# Substitutions in a nanobody directed at a DUF2513 protein

The target was a DUF2513 domain-containing protein from Bacillaceae: MKREMDLIKTILLYLEANARPDKWIRGLNVEGYTEDQVYYHIKLLTETRLIEGRDAGIDQYFMWYASTLTWEGHEFLESIRNEAVWNKIQEIVKDKGGSISMEVLKSLAIKVSESLFLS

The starting binder was a nanobody (VHH): QVQLVESGGGSAQPGGSLRLSCAVSGSTDNIVAAGWFRQAPGKQRELVARIRRGNGSINYADSVKGRFTISRDNGWNTVYLQSNSLKPEDSAVYYCNVIVHDEELDLPLSYWGQGTQVTVSS

Structure prediction before any mutation:
């Protein structure tokens, strides 16, 4: 299943606005994406420690619950909230054939944000 | 908590049809998905069809696409499997499955029926 950059940002913004520490968000739906795409991205964001998430799959039903952004998730979201930063990141990812690790992506967001901010 | 009772199984000739029904008793408000599995002797239980509550998306096993149709009533009190163009390979015990969110455990739970036999002559 392909990593979708716009879906990553959409999920992070949604959790910032709607998540609460004492509740799991279940059955998150994002227009234009399948449930499996959304759950896969919740899994990716959890594995890279940008959000608190939980595997809720059972009996061949793929499902993930999401909760709050982590501290690192908040910092990543702040870096990419600026459209110029986000557009630059997406151009760099595209130039590298769309295949960079989430760890590299996190470092890139910080560097691009600092470059635009400190010039 | 839910309980599931399947019906509509039986014998059919190749090319025939059967309509399986799964009666769901108990609270259905927390159902997230319902489906049908089957198990032939000496084989693993396999997913046949599943319908999700959210956007209503449906998954079929490749072996039944175009021949089987899953549906449900609006209240999720009954889940159906319309099984057309039956083949001897479709012979199995068919199980209804419902996945619910348990609000106390804050986790999904899976419920199964006892199964109904479908036998298609060779």
């Amino acid at each position: 299943m392909k990593r979708e950059m716009d879906l990553i940002k959409t999920i992070l913004l949604y959790l910032e606005a709607n998540a609460r520490p004492d509740k799991w968000i279940r059955g998150l739906n994002v227009e234009g994406y399948t449930e499996d795409q959304v759950y896969y991205h919740i899994k990716l964001l959890t594995e890279t420690r940008l959000i608190e998430g939980r595997d809720a799959g059972i009996d061949q039903y793929f499902m993930w619950y999401a909760s709050t952004l982590t501290w690192e998730g908040h910092e990543f979201l702040e870096s990419i909230r600026n459209e110029a930063v986000w557009n630059k990141i997406q151009e760099i990812v595209k130039d590298k054939g769309g295949s960079i690790s989430m760890e590299v992506l996190k470092s890139l967001a910080i560097k691009v944000s600092e470059s635009l901010f400190l010039s | 908590q839910v309980q599931l009772v399947e019906s509509g199984g039986g014998s059919a000739q190749p090319g025939g049809s059967l309509r399986l029904s799964c009666a769901v008793s108990g609270s259905t408000d927390n159902i997230v998905a319902a489906g049908w599995f089957r198990q032939a002797p000496g084989k693993q239980r396999e997913l046949v069809a599943r319908i999700r509550r959210g956007n209503g998306s449906i998954n079929y096993a490749d072996s039944v696409k175009g021949r089987f149709t899953i549906s449900r009533d609006n209240g999720w009190n009954t889940v159906y499997l319309q099984s057309n163009s039956l083949k001897p390979e479709d012979s199995a015990v068919y199980y209804c499955n419902v996945i619910v969110h348990d609000e106390e455990l804050d986790l999904p739970l899976s419920y199964w029926g006892q199964g109904t036999q479908v036998t298609v002559s060779s």

The site lay mostly in target loops. Ile58, Tyr61, Met63 and Tyr65 offered packing surfaces, Trp24, Arg26 and Asp59 offered hydrogen bonds, and a helix supplied the acidic Glu35 and Asp36. Numbering is sequential along each chain, not by an antibody scheme. All structures and binding effects were computed, not measured.

Each variant was made from, and compared with, the baseline, meaning the best design so far.

## S110I

Binder Ser110, in CDR3, lay against target Ile58 and hydrogen-bonded to Asp59. With S110I, the complex was predicted to form far less readily. No reliable pose emerged, but isoleucine lacks the hydroxyl for that bond and may have crowded the carboxylate.

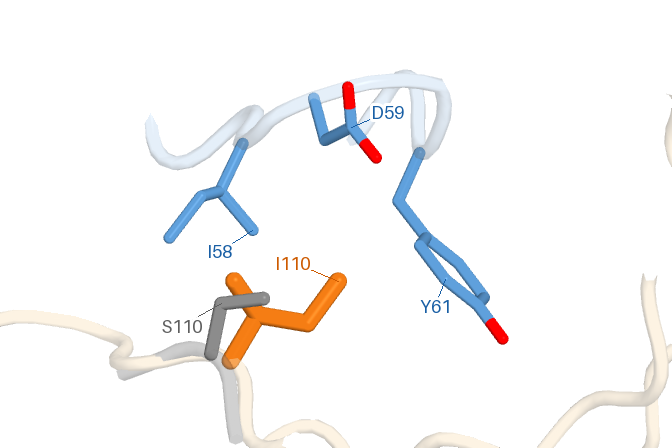
S110I near target Ile58, Asp59 and Tyr61, with the old side chain gray, the new one orange and target residues blue. Throughout, dashed lines are the polar contacts of just the one model drawn; some don't hold up in repeat predictions, and the text doesn't count them.

## R52P

Binder Arg52, in CDR2, formed salt bridges with target Glu35 and Asp36 and touched Tyr61. Under R52P, predicted affinity moved upward, and this variant became the baseline. Proline kept only the Tyr61 contact, while binder Asn55 gained hydrogen bonds to the backbone of target Tyr33 and Glu35. A compact, rigid residue may have seated the loop well enough to outweigh the lost salt bridges.

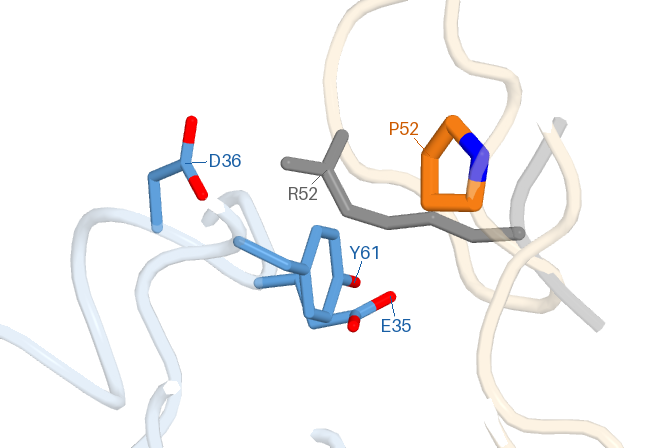
R52P beside target Glu35, Asp36 and Tyr61.

## S57K and H101E

Binder Ser57, in CDR2, had no lasting contact, whereas His101, in CDR3, packed against and hydrogen-bonded to target Arg26 and Tyr65. With S57K and H101E, affinity was expected to stay about the same, and the baseline stood.

Lys57 found no partner, and Glu101 kept the packing without the hydrogen bonds. Target Arg26 gained bonds to binder Asp102 and Asp106 while losing its salt bridge to Glu103, so gains may have balanced losses.

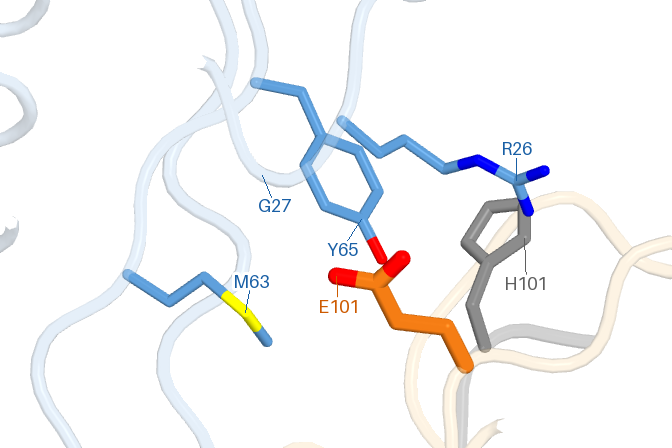
H101E with target Arg26, Met63 and Tyr65.

## N55K and D106Q

Binder Asn55, in CDR2, bonded to the backbone of target Tyr33 and Glu35. Binder Asp106, in CDR3, touched target Trp24 and made a backbone hydrogen bond to Arg54. With N55K and D106Q, the modelled binder held the target about as firmly, and neither was kept. Lys55 still bonded to Tyr33 and Glu35, and Gln106 bonded to the Trp24 backbone, suggesting an even exchange of polar contacts.

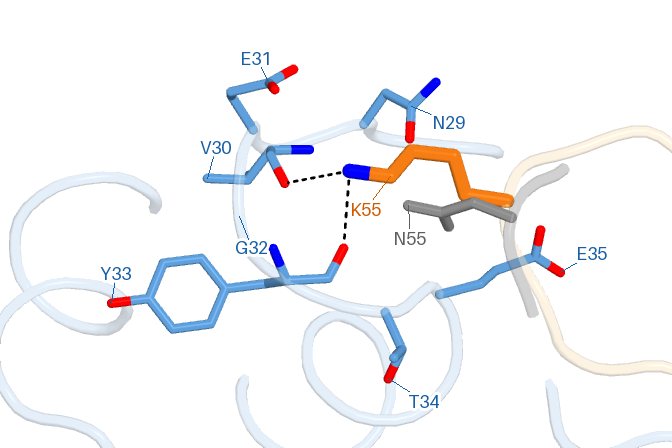
N55K along the target stretch from Asn29 to Glu35.

## H101I

Binder His101 offered both a ring and hydrogen bonds to target Arg26 and Tyr65. After H101I, the complex was predicted to form less readily. Isoleucine packed against Arg26 and Met63, while binder Val32 lost its own Met63 contact. In this background, the new contacts apparently did not repay the lost hydrogen bonds.

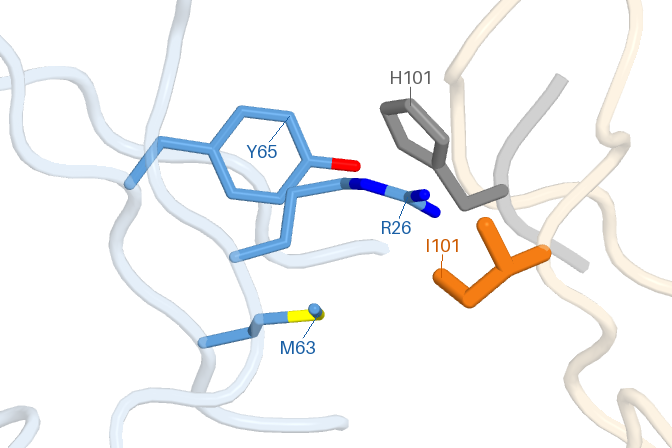
H101I among target Arg26, Met63 and Tyr65.

## H101F

H101F placed a different ring where binder His101 met target Arg26 and Tyr65. Computed affinity moved downward. Phenylalanine touched the same partners without hydrogen bonding, and binder Pro108 lost contact with Tyr65. Ring packing alone seemed unable to replace histidine's polar interactions.

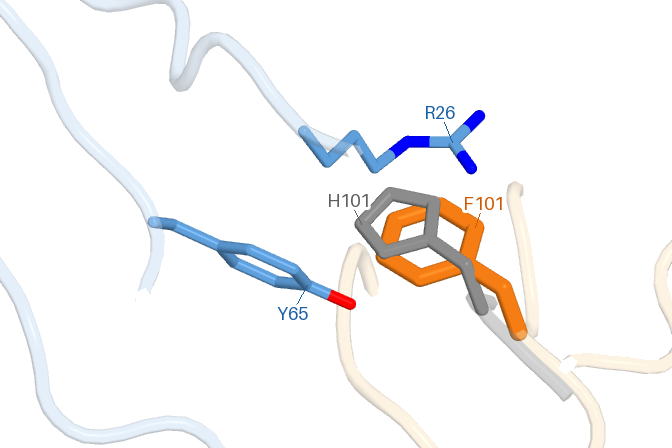
H101F beside target Arg26 and Tyr65.

## R50V

Binder Arg50, in CDR2, hydrogen-bonded to the backbone of target Asp59 and rested on Tyr61. In the event of R50V, affinity was expected to decrease sharply. The binder could not be placed with confidence, plausibly because valine has neither arginine's reach nor its hydrogen-bond donors.

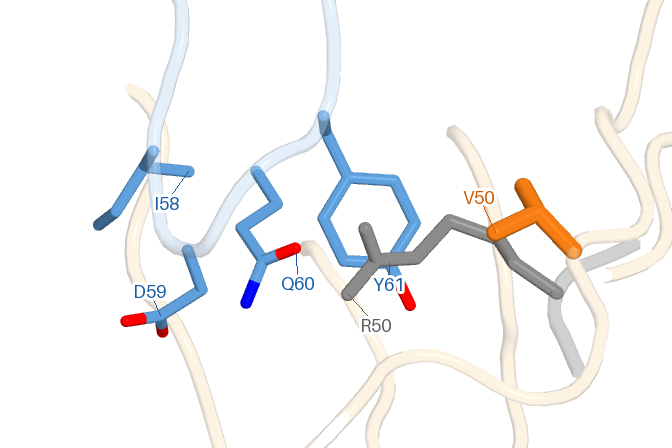
R50V near target Ile58, Asp59, Gln60 and Tyr61.

## P52E

Binder Pro52 lay against target Tyr61. With P52E, the binder was predicted to hold the target far less firmly. There was no dependable structure to inspect, but glutamate probably met repulsion from target Glu35 and Asp36, and it also removed proline's constraint on the loop.

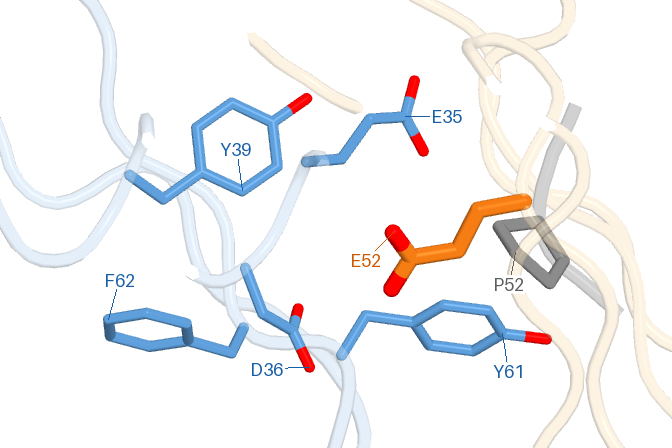
P52E near target Glu35, Asp36 and Tyr61.

## N30D

Binder Asn30, in CDR1, hydrogen-bonded to target Arg26. After N30D, the modelled complex formed about as readily, leaving the baseline unchanged. Aspartate made no persistent contact despite its complementary charge, which suggested that the original bond contributed little.

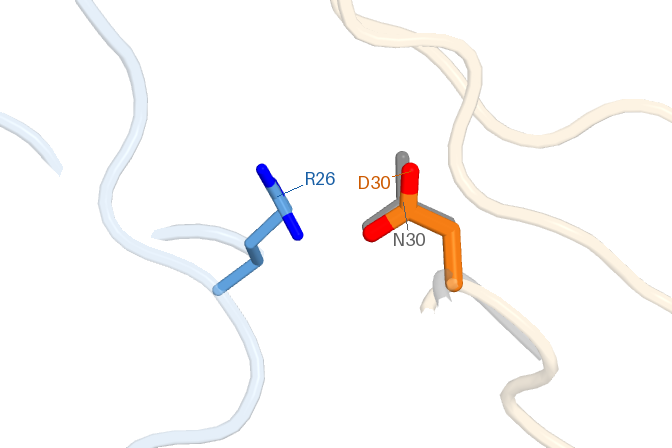
N30D and target Arg26.

## P52I and L107Y

Binder Pro52 touched target Tyr61, while Leu107, in CDR3, only grazed target Arg54 and Tyr65. Under P52I and L107Y, predicted affinity moved steeply downward. No credible pose resulted. Lost loop rigidity or added bulk could have been responsible, but the effects of the substitutions could not be separated.

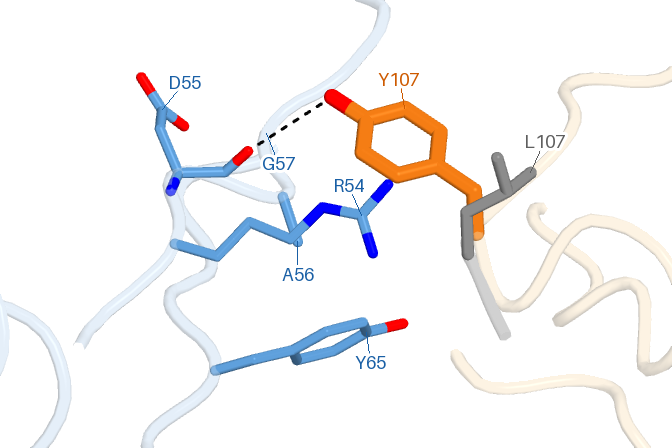
L107Y near target Arg54, Gly57 and Tyr65.

## L107R

L107R put a positive charge where binder Leu107 brushed target Arg54 and Tyr65. Affinity was expected to increase, and the substitution joined R52P in the baseline. Arginine made similarly faint contact, and binder Asp106 lost its packing against target Trp24, so the contacts did not explain the gain.

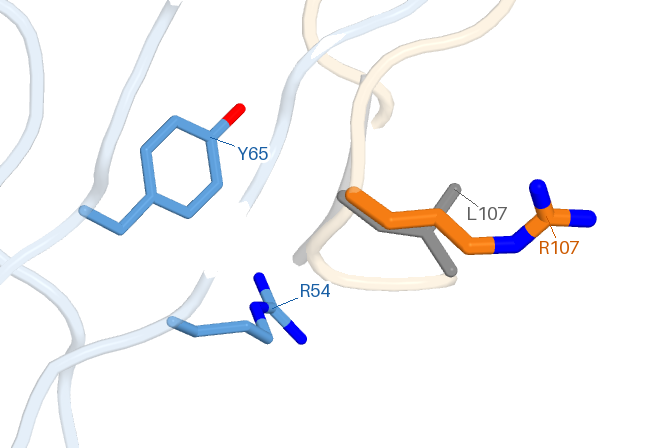
L107R beside target Arg54 and Tyr65.

## P52Q and D106G

Binder Pro52 met target Tyr61, and the backbone of binder Asp106 bonded to target Arg54. With P52Q and D106G, the modelled binder held the target much less firmly.

Gly106 preserved the backbone bond, and Gln52 engaged target Glu35 and Asp36. Binder Arg50 left the backbone of target Asp59 for a salt bridge with Asp36. That rearrangement may have been costly, although neither substitution could be blamed alone.

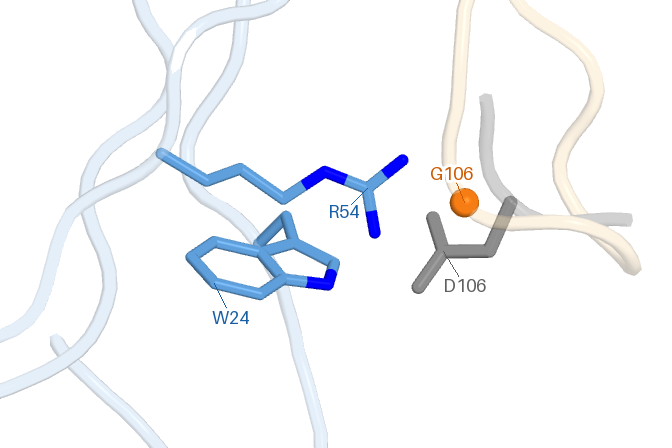
D106G with target Trp24 and Arg54.

## I99L

Binder Ile99, in CDR3, packed against target Ile58 and Tyr61. After I99L, the complex was predicted to form less readily. Leucine kept the same partners, so the contacts gave no explanation, though isoleucine's branching may have fitted them more closely.

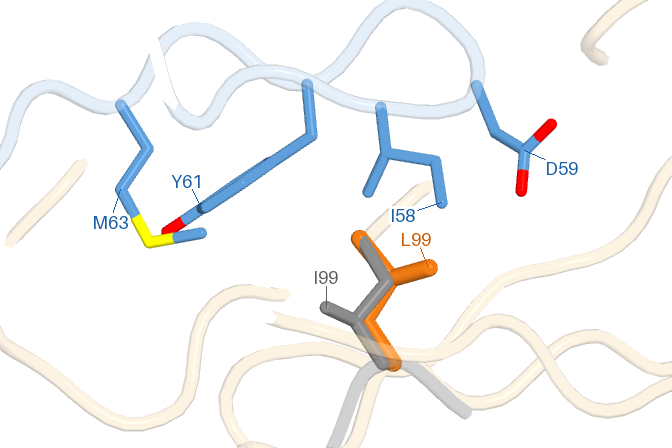
I99L among target Ile58, Tyr61 and Met63.

## N97Q and H101I

In CDR3, binder Asn97 scarcely reached target Asp59, while binder His101 bonded to target Arg26 and Tyr65. Under N97Q and H101I, computed affinity moved upward, and both entered the baseline.

The longer Gln97 hydrogen-bonded to Asp59, and Ile101 packed against target Arg26 and Met63. The backbones of binder Asp102, Glu103 and Leu105 gained bonds to Arg26. H101I alone had been unfavorable, which hinted at a benefit from Gln97, but N97Q was never isolated and the baseline had since acquired L107R.

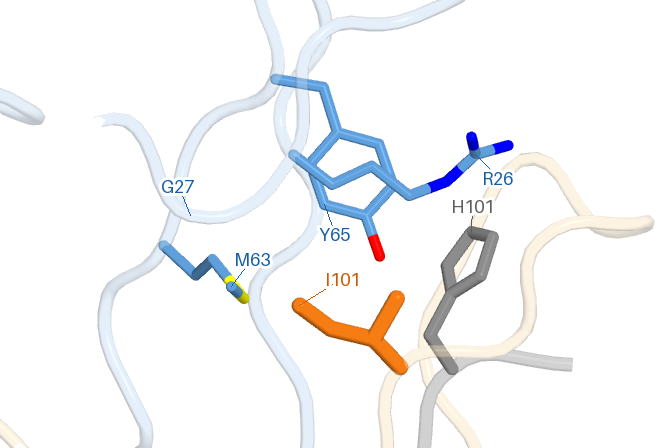
H101I with target Arg26, Gly27, Met63 and Tyr65.

## V32L and R50E

Binder Val32, in CDR1, touched target Tyr61 and Met63, and binder Arg50 engaged Tyr61 and the Asp59 backbone. With V32L and R50E, affinity was expected to decrease greatly.

Leu32 retained only Tyr61, Glu50 touched only target Gln60, and CDR3 lost backbone bonds to target Arg26. Charge reversal near Asp59 was a likely cause, consistent with R50V, although V32L may have contributed.

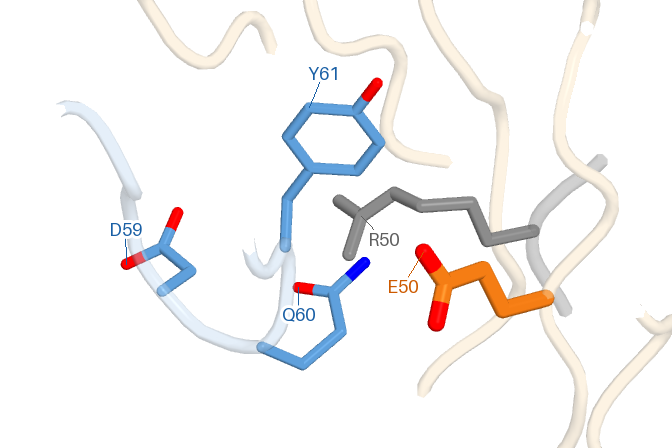
R50E beside target Asp59, Gln60 and Tyr61.

## N55K and R107N

In this baseline, binder Asn55 bonded to the target backbone at Tyr33 and Glu35, and binder Arg107 did so at Gly57. With N55K and R107N, the binder was predicted to hold the target about as firmly, and neither was kept. Lys55 made a backbone-to-backbone bond with Glu35, Asn107 bonded to target Arg54, and binder Pro108 regained target Met63, apparently offsetting what was lost.

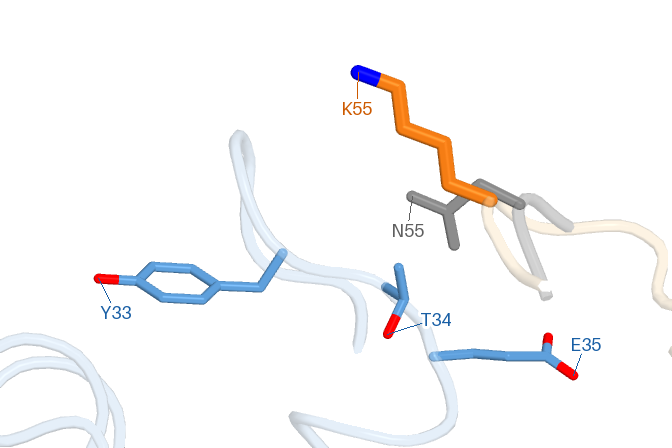
N55K beside target Tyr33, Thr34 and Glu35.

## The resulting design

The best design carried R52P, N97Q, H101I and L107R: QVQLVESGGGSAQPGGSLRLSCAVSGSTDNIVAAGWFRQAPGKQRELVARIPRGNGSINYADSVKGRFTISRDNGWNTVYLQSNSLKPEDSAVYYCQVIVIDEELDRPLSYWGQGTQVTVSS

It was predicted to bind far better than the starting nanobody, with moderate confidence in the modelled interface.

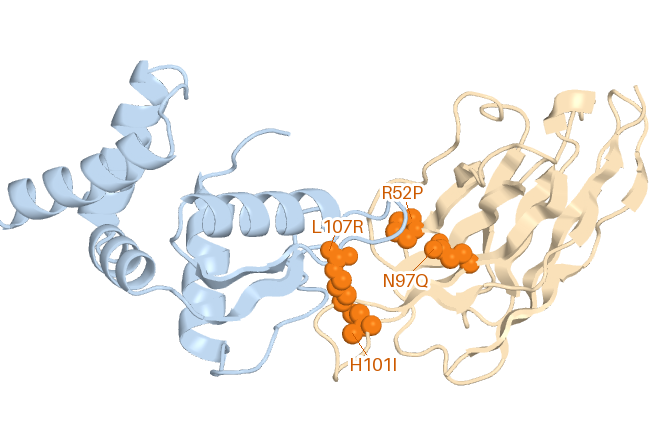
The final complex, with the target pale blue, the binder pale orange and the substituted side chains as orange spheres.

## What the target asked of a binder

The predictions favored a binder that surrounded the target loop from Ile58 to Met63. Binder Val32, Ala33, Ile99 and Pro108 supplied nonpolar packing, with isoleucine preferred to leucine at 99. Target Asp59 was best served by hydrogen-bond donors: a long, positive Arg50, a small, polar Ser110 and, in the best design, Gln97.

In CDR2, the predictions favored proline at 52 over an arginine that formed salt bridges. Facing target Arg26, binder position 101 suited histidine or glutamate, and isoleucine was favored only alongside Gln97 and Arg107, where the CDR3 backbone bonded to Arg26. Arginine outperformed leucine at 107, while binder positions 30, 55 and 57 tolerated the charged replacements tried.

The predictions argued against replacing Arg50, putting a bulky nonpolar group at 110, placing an acid at 52 near the target's acidic helix, or giving up the hydrogen bonds at 101 without compensation.